# An antibody Fv against a Proteinivorax DUF503 protein

Target, a DUF503 domain-containing protein from Proteinivorax: MRVLYLEMDFKIYQCESLKVKRNISNSLAEKLRNKFNVSVAQKHFPNQKNKFMLGICSVSINLQQLDKLRQRIVNYIDNSEHEIEVDAIHHEIL

Starting Fv: VH: EVQLVESGGGLVQPGGSLRLSCAASGYTFRNIPIHWVRQAPGKGLEWVGMITLSNGATRFNPNFKDRFTISADTSKNTAYLQMNSLRAEDTAVYYCATGNKPRRPFKYWGQGTLVTVSS VL: DIQMTQSPSSLSASVGDRVTITCKSSQSLGSSRYPSLGLAWYQQKPGKAPKLLIYWASILQSGVPSRFSGSGSGTDFTLTISSLQPEDFATYYCQQTYSDPWTFGQGTKVEIK

Predicted structure:
Amino acid sequence: MRVLYLEMDFKIYQCESLKVKRNISNSLAEKLRNKFNVSVAQKHFPNQKNKFMLGICSVSINLQQLDKLRQRIVNYIDNSEHEIEVDAIHHEIL
Amino acid sequence: EVQLVESGGGLVQPGGSLRLSCAASGYTFRNIPIHWVRQAPGKGLEWVGMITLSNGATRFNPNFKDRFTISADTSKNTAYLQMNSLRAEDTAVYYCATGNKPRRPFKYWGQGTLVTVSS
Amino acid sequence: DIQMTQSPSSLSASVGDRVTITCKSSQSLGSSRYPSLGLAWYQQKPGKAPKLLIYWASILQSGVPSRFSGSGSGTDFTLTISSLQPEDFATYYCQQTYSDPWTFGQGTKVEIK
């Protein structure tokens, strides 16, 4: 059994509201859980109204399935959220 | 889907001027960057600069800043490249391109328009 | 300016071969935490605009065949075609979008034997 850990840092364009940030982060996390059946954790920075992080993980029996999943997740986020910039991506296969 | 169409290329004499247009369709985004990239015959790709449609902000390759100007007309979804004091080495196919988001590599390209600078 | 140097400048290979193209930047394109969101690969055929293959160093653009892959970080990046097909005859470019001015590699021409 292998585990994908994918971490992504986000910046929301011209966002000055913690409420708007939380709504965007919550919506994205829920979409990811529903579409990919992955575990998603959110991290917020209270003094930064336009930034948040997602940690995403999944388990599979082979590395090719996890790499395909990683590609699908990143492409989904990049194509679906026009008001979000991806500042960083990090992944590990454990 | 985003489409980009360049126009305005042609033959021009050294020292002349030319304005290229990049008509965009399939989107109306306030922060969409439009980039200009050129390719001299038989050569590689060179980034010229860009404009952010929402605020008109531009960024330039320093090699072009004094001779080229980038502008936009958001009511027409069109970016412009004004080229002045043209030289033979400016002969190239000029593309417009976008990643549909800031700091993205170029998913969408026009077909290009040829500029020839020759006596 | 960040210079992008591709290797080789050209190559010939047979259908079915594994092909590897490298791209080296004159400066690091990121850190170990933020490696290379500003690295892309393009394919260009004669008379056509470039086509995006790989973005963020390793993410395959939608609609691109899975035989294409990208890897690398820091200053050293690789485009791999796992099983060369006749339609892969083209010139390939890397690009950095980490620092202005954005720059491209000089290109690698892939010819089919």

The site covered the target's helix from R70 to N79, the following loop and strand through H91, and a neighbouring stretch around Y13. Numbering is sequential along each chain; binder residues carry VH or VL, and unprefixed residues are the target's. All structures and binding changes were predicted by computation, and none was checked by experiment.

## The VH loops

The first mutant carried VH N55D, at a CDR-H2 asparagine with no stable target contact. It was expected to bind about as avidly as the starting design, which remained the incumbent. The aspartate also lacked a partner.

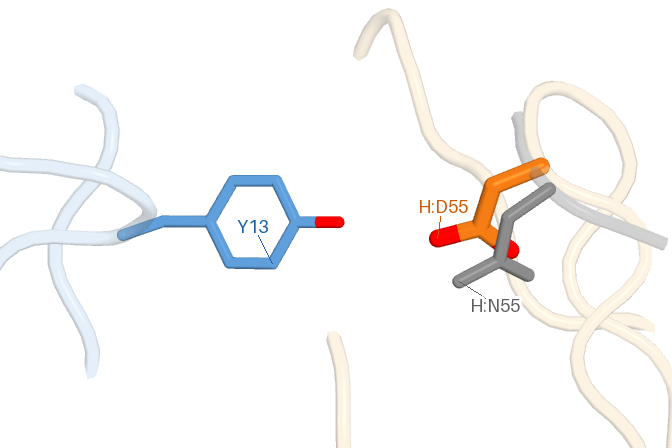
VH N55D with the target's Y13; close-ups show old side chains in gray, new ones in orange and target residues in blue. In every panel, a dashed line is a polar contact in that particular model; the text counts only contacts that most of the models share.

VH R30S and VH S54I replaced a CDR-H1 arginine that grazed Q14 and E83 and a CDR-H2 serine that made no lasting contact. Predicted binding moved in neither direction. VH S30 hydrogen-bonded to E83, apparently to little effect, and VH I54 did not engage.

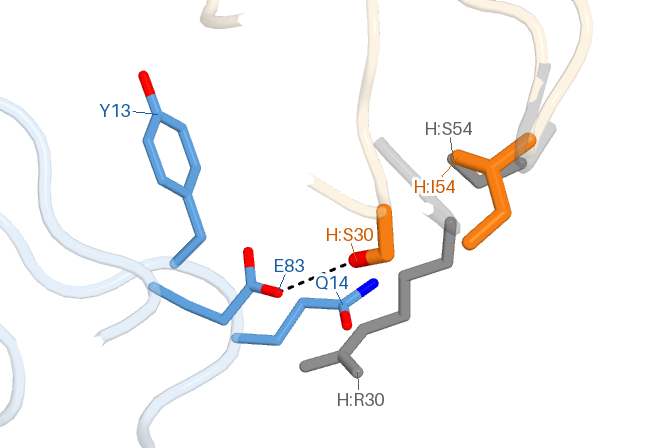
VH R30S and VH S54I with Y13, Q14 and E83.

VH R30L changed the same arginine, alongside VH K101H at a CDR-H3 lysine that hydrogen-bonded to the D78 backbone. The modelled hold on the target loosened. The leucine found no partner, the histidine only brushed H82 and I84, and VL Y55 lost its bond to D78. Weaker attachment around D78 may have been responsible.

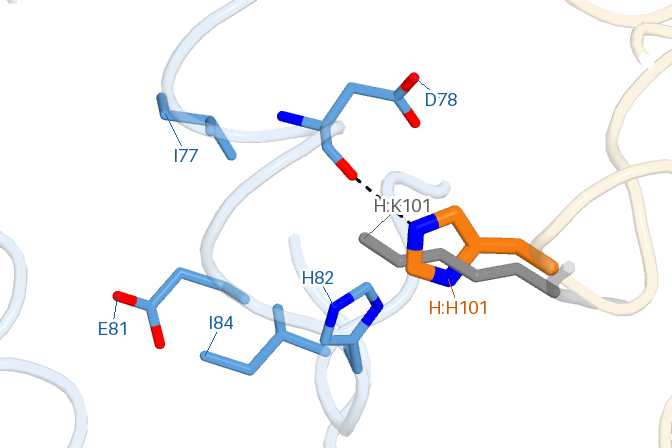
VH K101H with I77, D78, E81, H82 and I84.

## VL against the helix and strand

VL L37Y and VL Y55V altered a CDR-L1 leucine resting on A88 and I89 and a framework tyrosine bonded to N75 and D78. The pair likely made the binder neither tighter nor looser. Neither replacement kept a stable contact, so the contacts did not explain the tie.

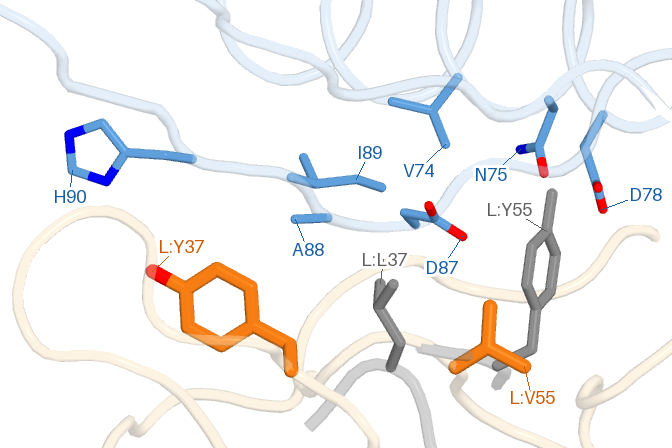
VL L37Y and VL Y55V with V74, N75, D78, A88 and I89.

VL Y34W and VL W56N changed a tyrosine that bonded to D9 and lay on A88, and a CDR-L2 tryptophan covering V74, V86 and I89. Following these mutations, predicted binding was reduced. VL W34 kept A88 without the D9 bond, while VL N56 only skimmed I89. A small polar residue probably covered that hydrophobic patch poorly, although neither mutation was isolated.

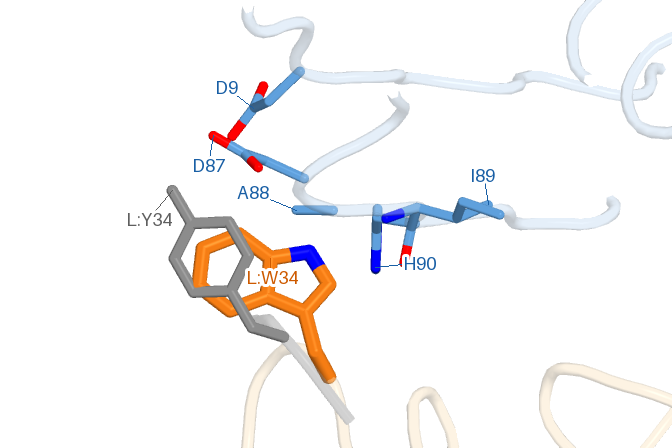
VL Y34W with D9, A88, I89 and H90.

VH S54N, at the unengaged serine, came with VL L60P, at a leucine whose backbone bonded to Q71 and N75. This mutant was expected to bind as avidly as the incumbent. The asparagine stayed unengaged, and proline, which has no backbone NH, traded the bonds for packing on Q71. New contact between VL L37 and V86 may have helped compensate.

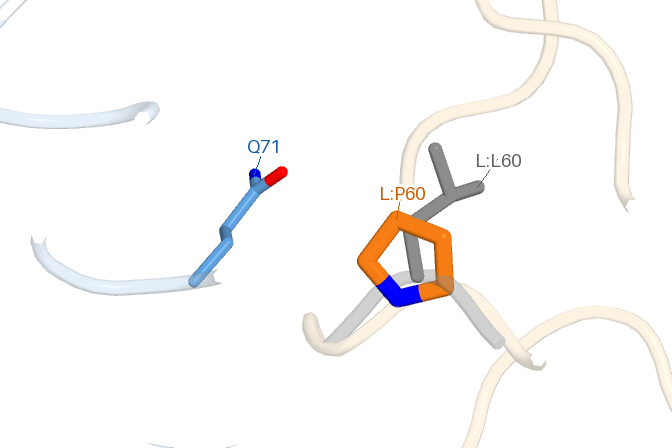
VL L60P with Q71.

VL L60F revisited that leucine, together with VH R30I and VH R103N, the latter at an arginine just reaching D87. The computed binding showed no clear shift. Phenylalanine kept the backbone bonds and leaned on Q71, VH I30 grazed Q14, and VH N103 lost contact. The side chain at VL 60 seemed to matter little.

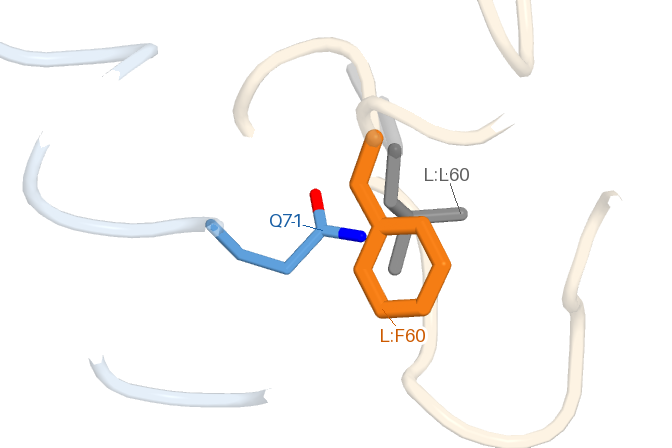
VL L60F with Q71.

## CDR-H1 and both ends of the site

VH F29R, VH N31Y and VL S58D were combined. The phenylalanine had no stable contact, the asparagine bonded to and packed against Y13, and the serine's backbone bonded to Q71. The predicted hold tightened, and this mutant became the incumbent.

VH R29 donated hydrogen bonds to the S80 and H82 backbone and lay against E83. VH Y31 covered Y13 and Q14, bonding to the latter. VL D58 kept the Q71 bond and added a salt bridge to R70. Each was a plausible chemical match, with arginine suiting an acidic loop and aspartate a basic spot on the helix, but their shares could not be separated.

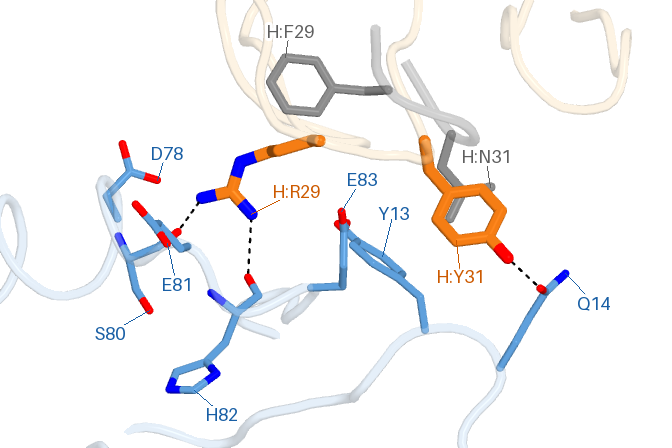
VH F29R and VH N31Y with Y13, Q14, S80, H82 and E83.

## The hydrophobic patch and its rim

VL L37M and VL I59F replaced the leucine, now spanning V86 to I89, and an isoleucine resting on V74. They likely made a looser binder. Methionine kept the same partners and phenylalanine spread over R70, Q71, V74 and I89, but VL Y55 stopped packing on D78 and VL L60 lost its N75 bond. The larger ring may have displaced its neighbours from the helix.

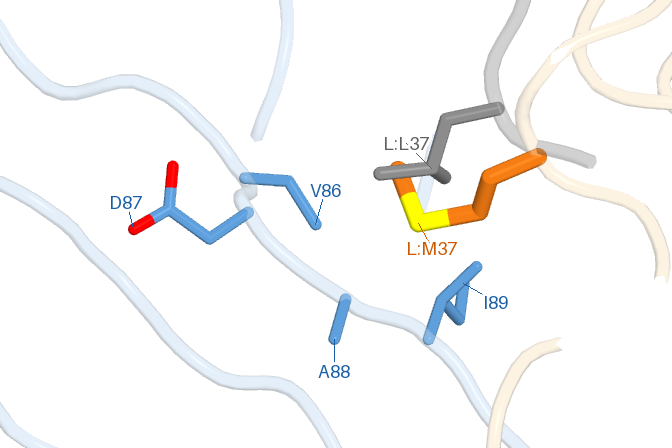
VL L37M with V86, D87, A88 and I89.

Next came VH R103S, VL Y34W and VL I59L. The arginine now formed salt bridges with E85 and D87, the tyrosine lay on A88 and H90, and the isoleucine on V74. Computed binding was reduced. Serine bonded to E85 without the salt bridges, tryptophan moved onto A88 and I89, and leucine met Q71 and V74. Packing also lapsed at D78, E83 and V86, suggesting a wider disturbance that could not be assigned to one mutation.

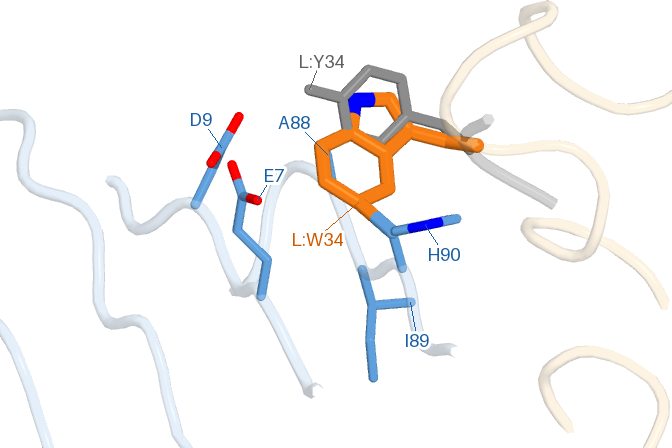
VL Y34W with D9, A88, I89 and H90.

## The VH loops around D78 and E83

VH K101R alone replaced the lysine, which now had both a backbone bond and a salt bridge to D78. The mutant was predicted to bind more avidly and became the incumbent. Arginine kept those interactions and reached the backbone of S80, H82 and I84. Its broad guanidinium group probably suited the carbonyls at the helix end better than lysine's single amine.

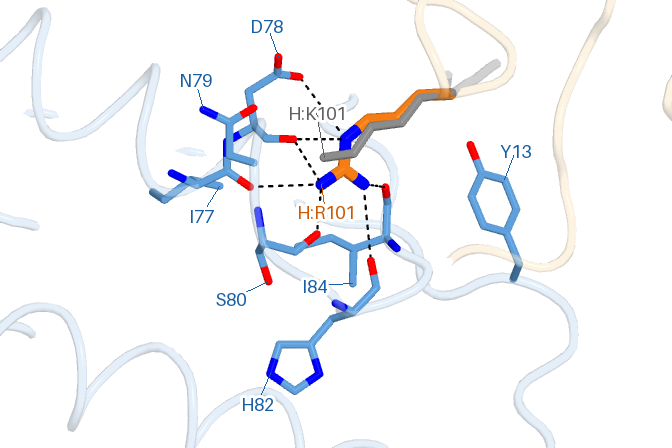
VH K101R with D78, S80, H82 and I84.

VH R101H then removed that arginine and its bonds. The predicted direction of binding was flat, and arginine was retained. Histidine packed on E85, while VH R29 took over the H82 and I84 backbone and VH N100 that of D78. These neighbours apparently compensated, which the earlier VH H101 mutant, lacking VH R29, had not managed.

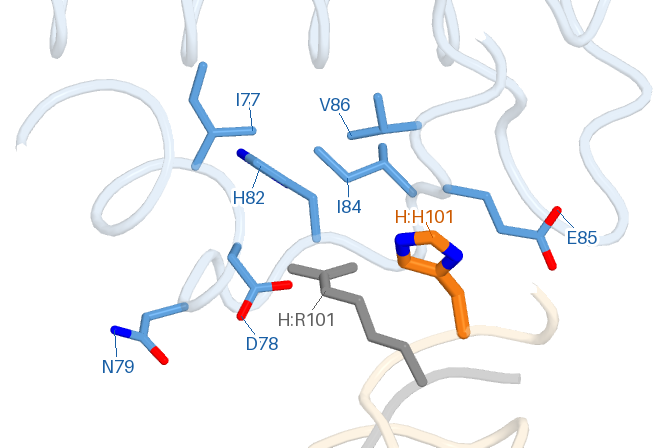
VH R101H with D78, H82, I84 and E85.

VH R103S was tried alone, where the arginine now packed on E85 and bonded to it through the backbone. The modelled hold was essentially unchanged. Serine kept the backbone bond and added a side-chain one, suggesting that this incumbent needed no positive charge there.

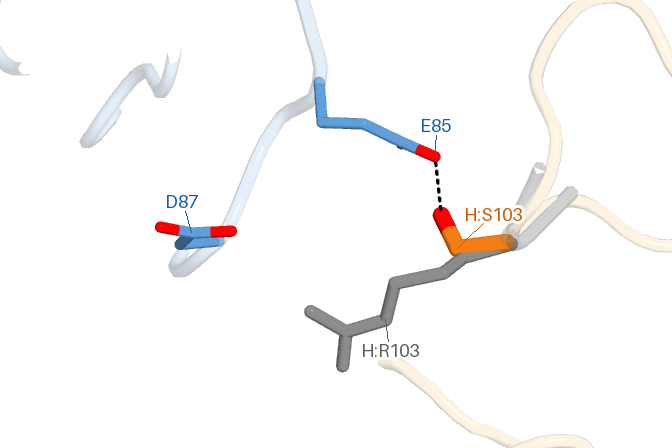
VH R103S with E85 and D87.

VH R30K changed an arginine now held to E83 by a backbone bond. It likely left the binder neither tighter nor looser. Lysine preserved both the charge and the bond.

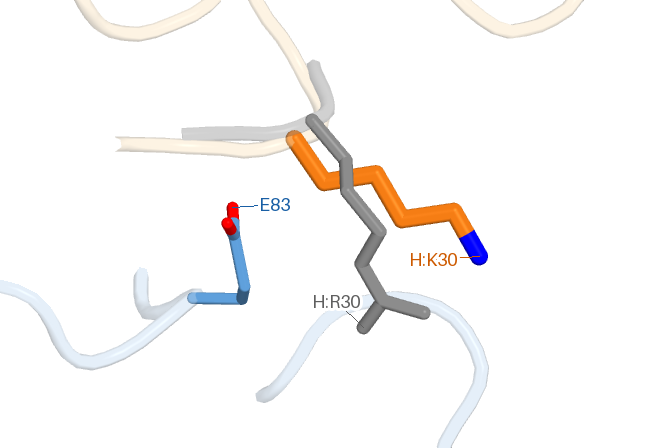
VH R30K with E83.

VH R30Y altered that position again, with VH R104K at an arginine packed against and salt-bridged to D78, and VL R33P at one grazing H90. Predicted binding was about unaltered. Tyrosine kept the E83 backbone bond, lysine kept the D78 interactions, and proline made no contact. The main interactions had evidently survived.

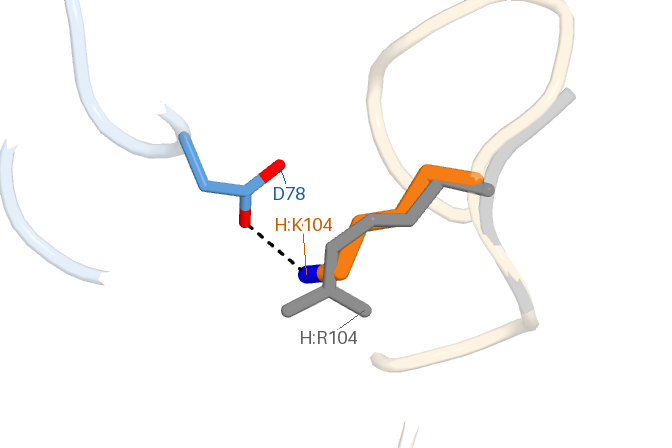
VH R104K with D78.

VH N55D, at the still unengaged asparagine, was paired with VH R104S, at the arginine bridging to D78. The mutant was expected to bind more avidly and became the incumbent. VH D55 touched nothing and VH S104 scarcely reached D78, but VH N100 bonded to both the side chain and backbone of D78, and VH Y31 packed on E83.

Removing a long cation may have let CDR-H3 settle closer, though similar VH N100 bonds had appeared in tied mutants. The earlier tie for VH N55D pointed toward VH R104S, but that comparison used a different background.

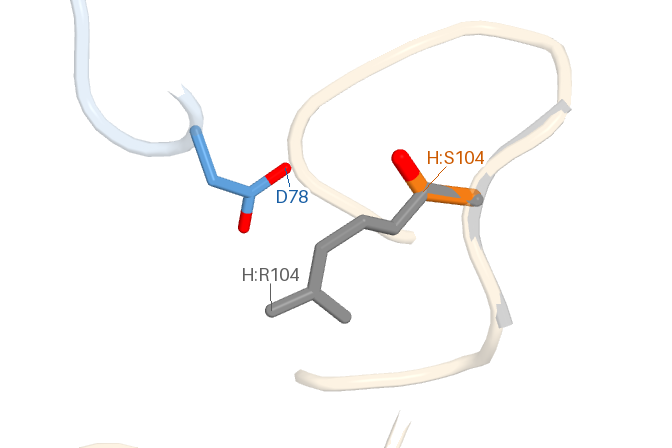
VH R104S with D78.

VH R29L and VL L37H replaced the arginine bonded to the S80 backbone and packed on E83, and the leucine spanning V86 to I89. Predicted binding moved downward. VH L29 lay against E81 and E83 without hydrogen bonding, and VL H37 kept only I89. A nonpolar group on the acidic loop and a polar one on the hydrophobic strand could each have contributed.

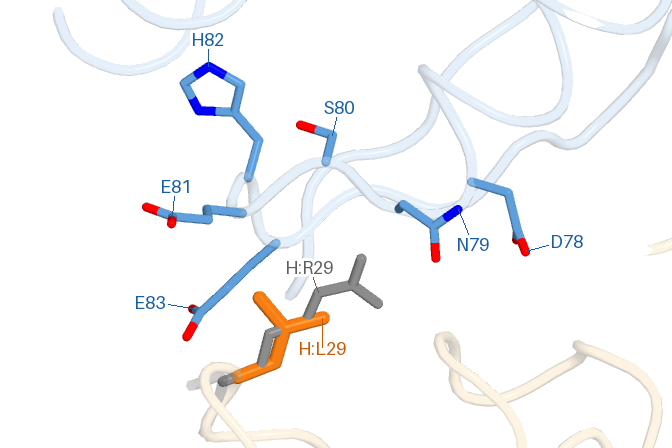
VH R29L with S80, E81, H82 and E83.

## The whole interface

The best design carried VH F29R, N31Y, N55D, K101R and R104S, with VL S58D. It was predicted to bind far better than the start, with a confidently modelled interface.

Final Fv: VH: EVQLVESGGGLVQPGGSLRLSCAASGYTRRYIPIHWVRQAPGKGLEWVGMITLSDGATRFNPNFKDRFTISADTSKNTAYLQMNSLRAEDTAVYYCATGNRPRSPFKYWGQGTLVTVSS VL: DIQMTQSPSSLSASVGDRVTITCKSSQSLGSSRYPSLGLAWYQQKPGKAPKLLIYWADILQSGVPSRFSGSGSGTDFTLTISSLQPEDFATYYCQQTYSDPWTFGQGTKVEIK

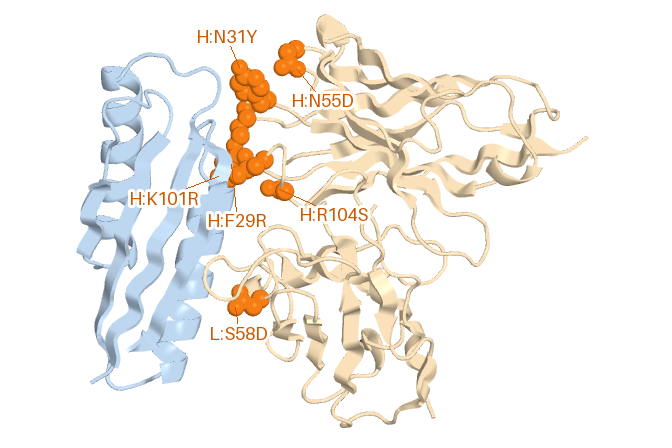
The final complex, with the target in pale blue, the binder in pale orange and side chains differing from the start as orange spheres.

The predictions favored hydrogen-bond donors facing the helix end and acidic loop, from I77 to I84. Arginines at VH 29 and 101 filled that role, supported by VH N100, although histidine was tolerated at VH 101 in a design with VH R29. More positive charge was not always preferable, since the best design had serine at VH 104. An aromatic VH Y31 over Y13 and Q14 and an acidic VL D58 beside R70 completed the edges.

Over V74, V86 and I89, the predictions favored keeping hydrophobic VL W56, I59 and L37. Mutants with VL W56N, Y34W, L37M, L37H or a replacement for VL I59 all fared worse, always in combinations, so these are cautions without individual proof. VH 30, 54 and 103 and VL 60 tolerated varied side chains and offered little predicted gain.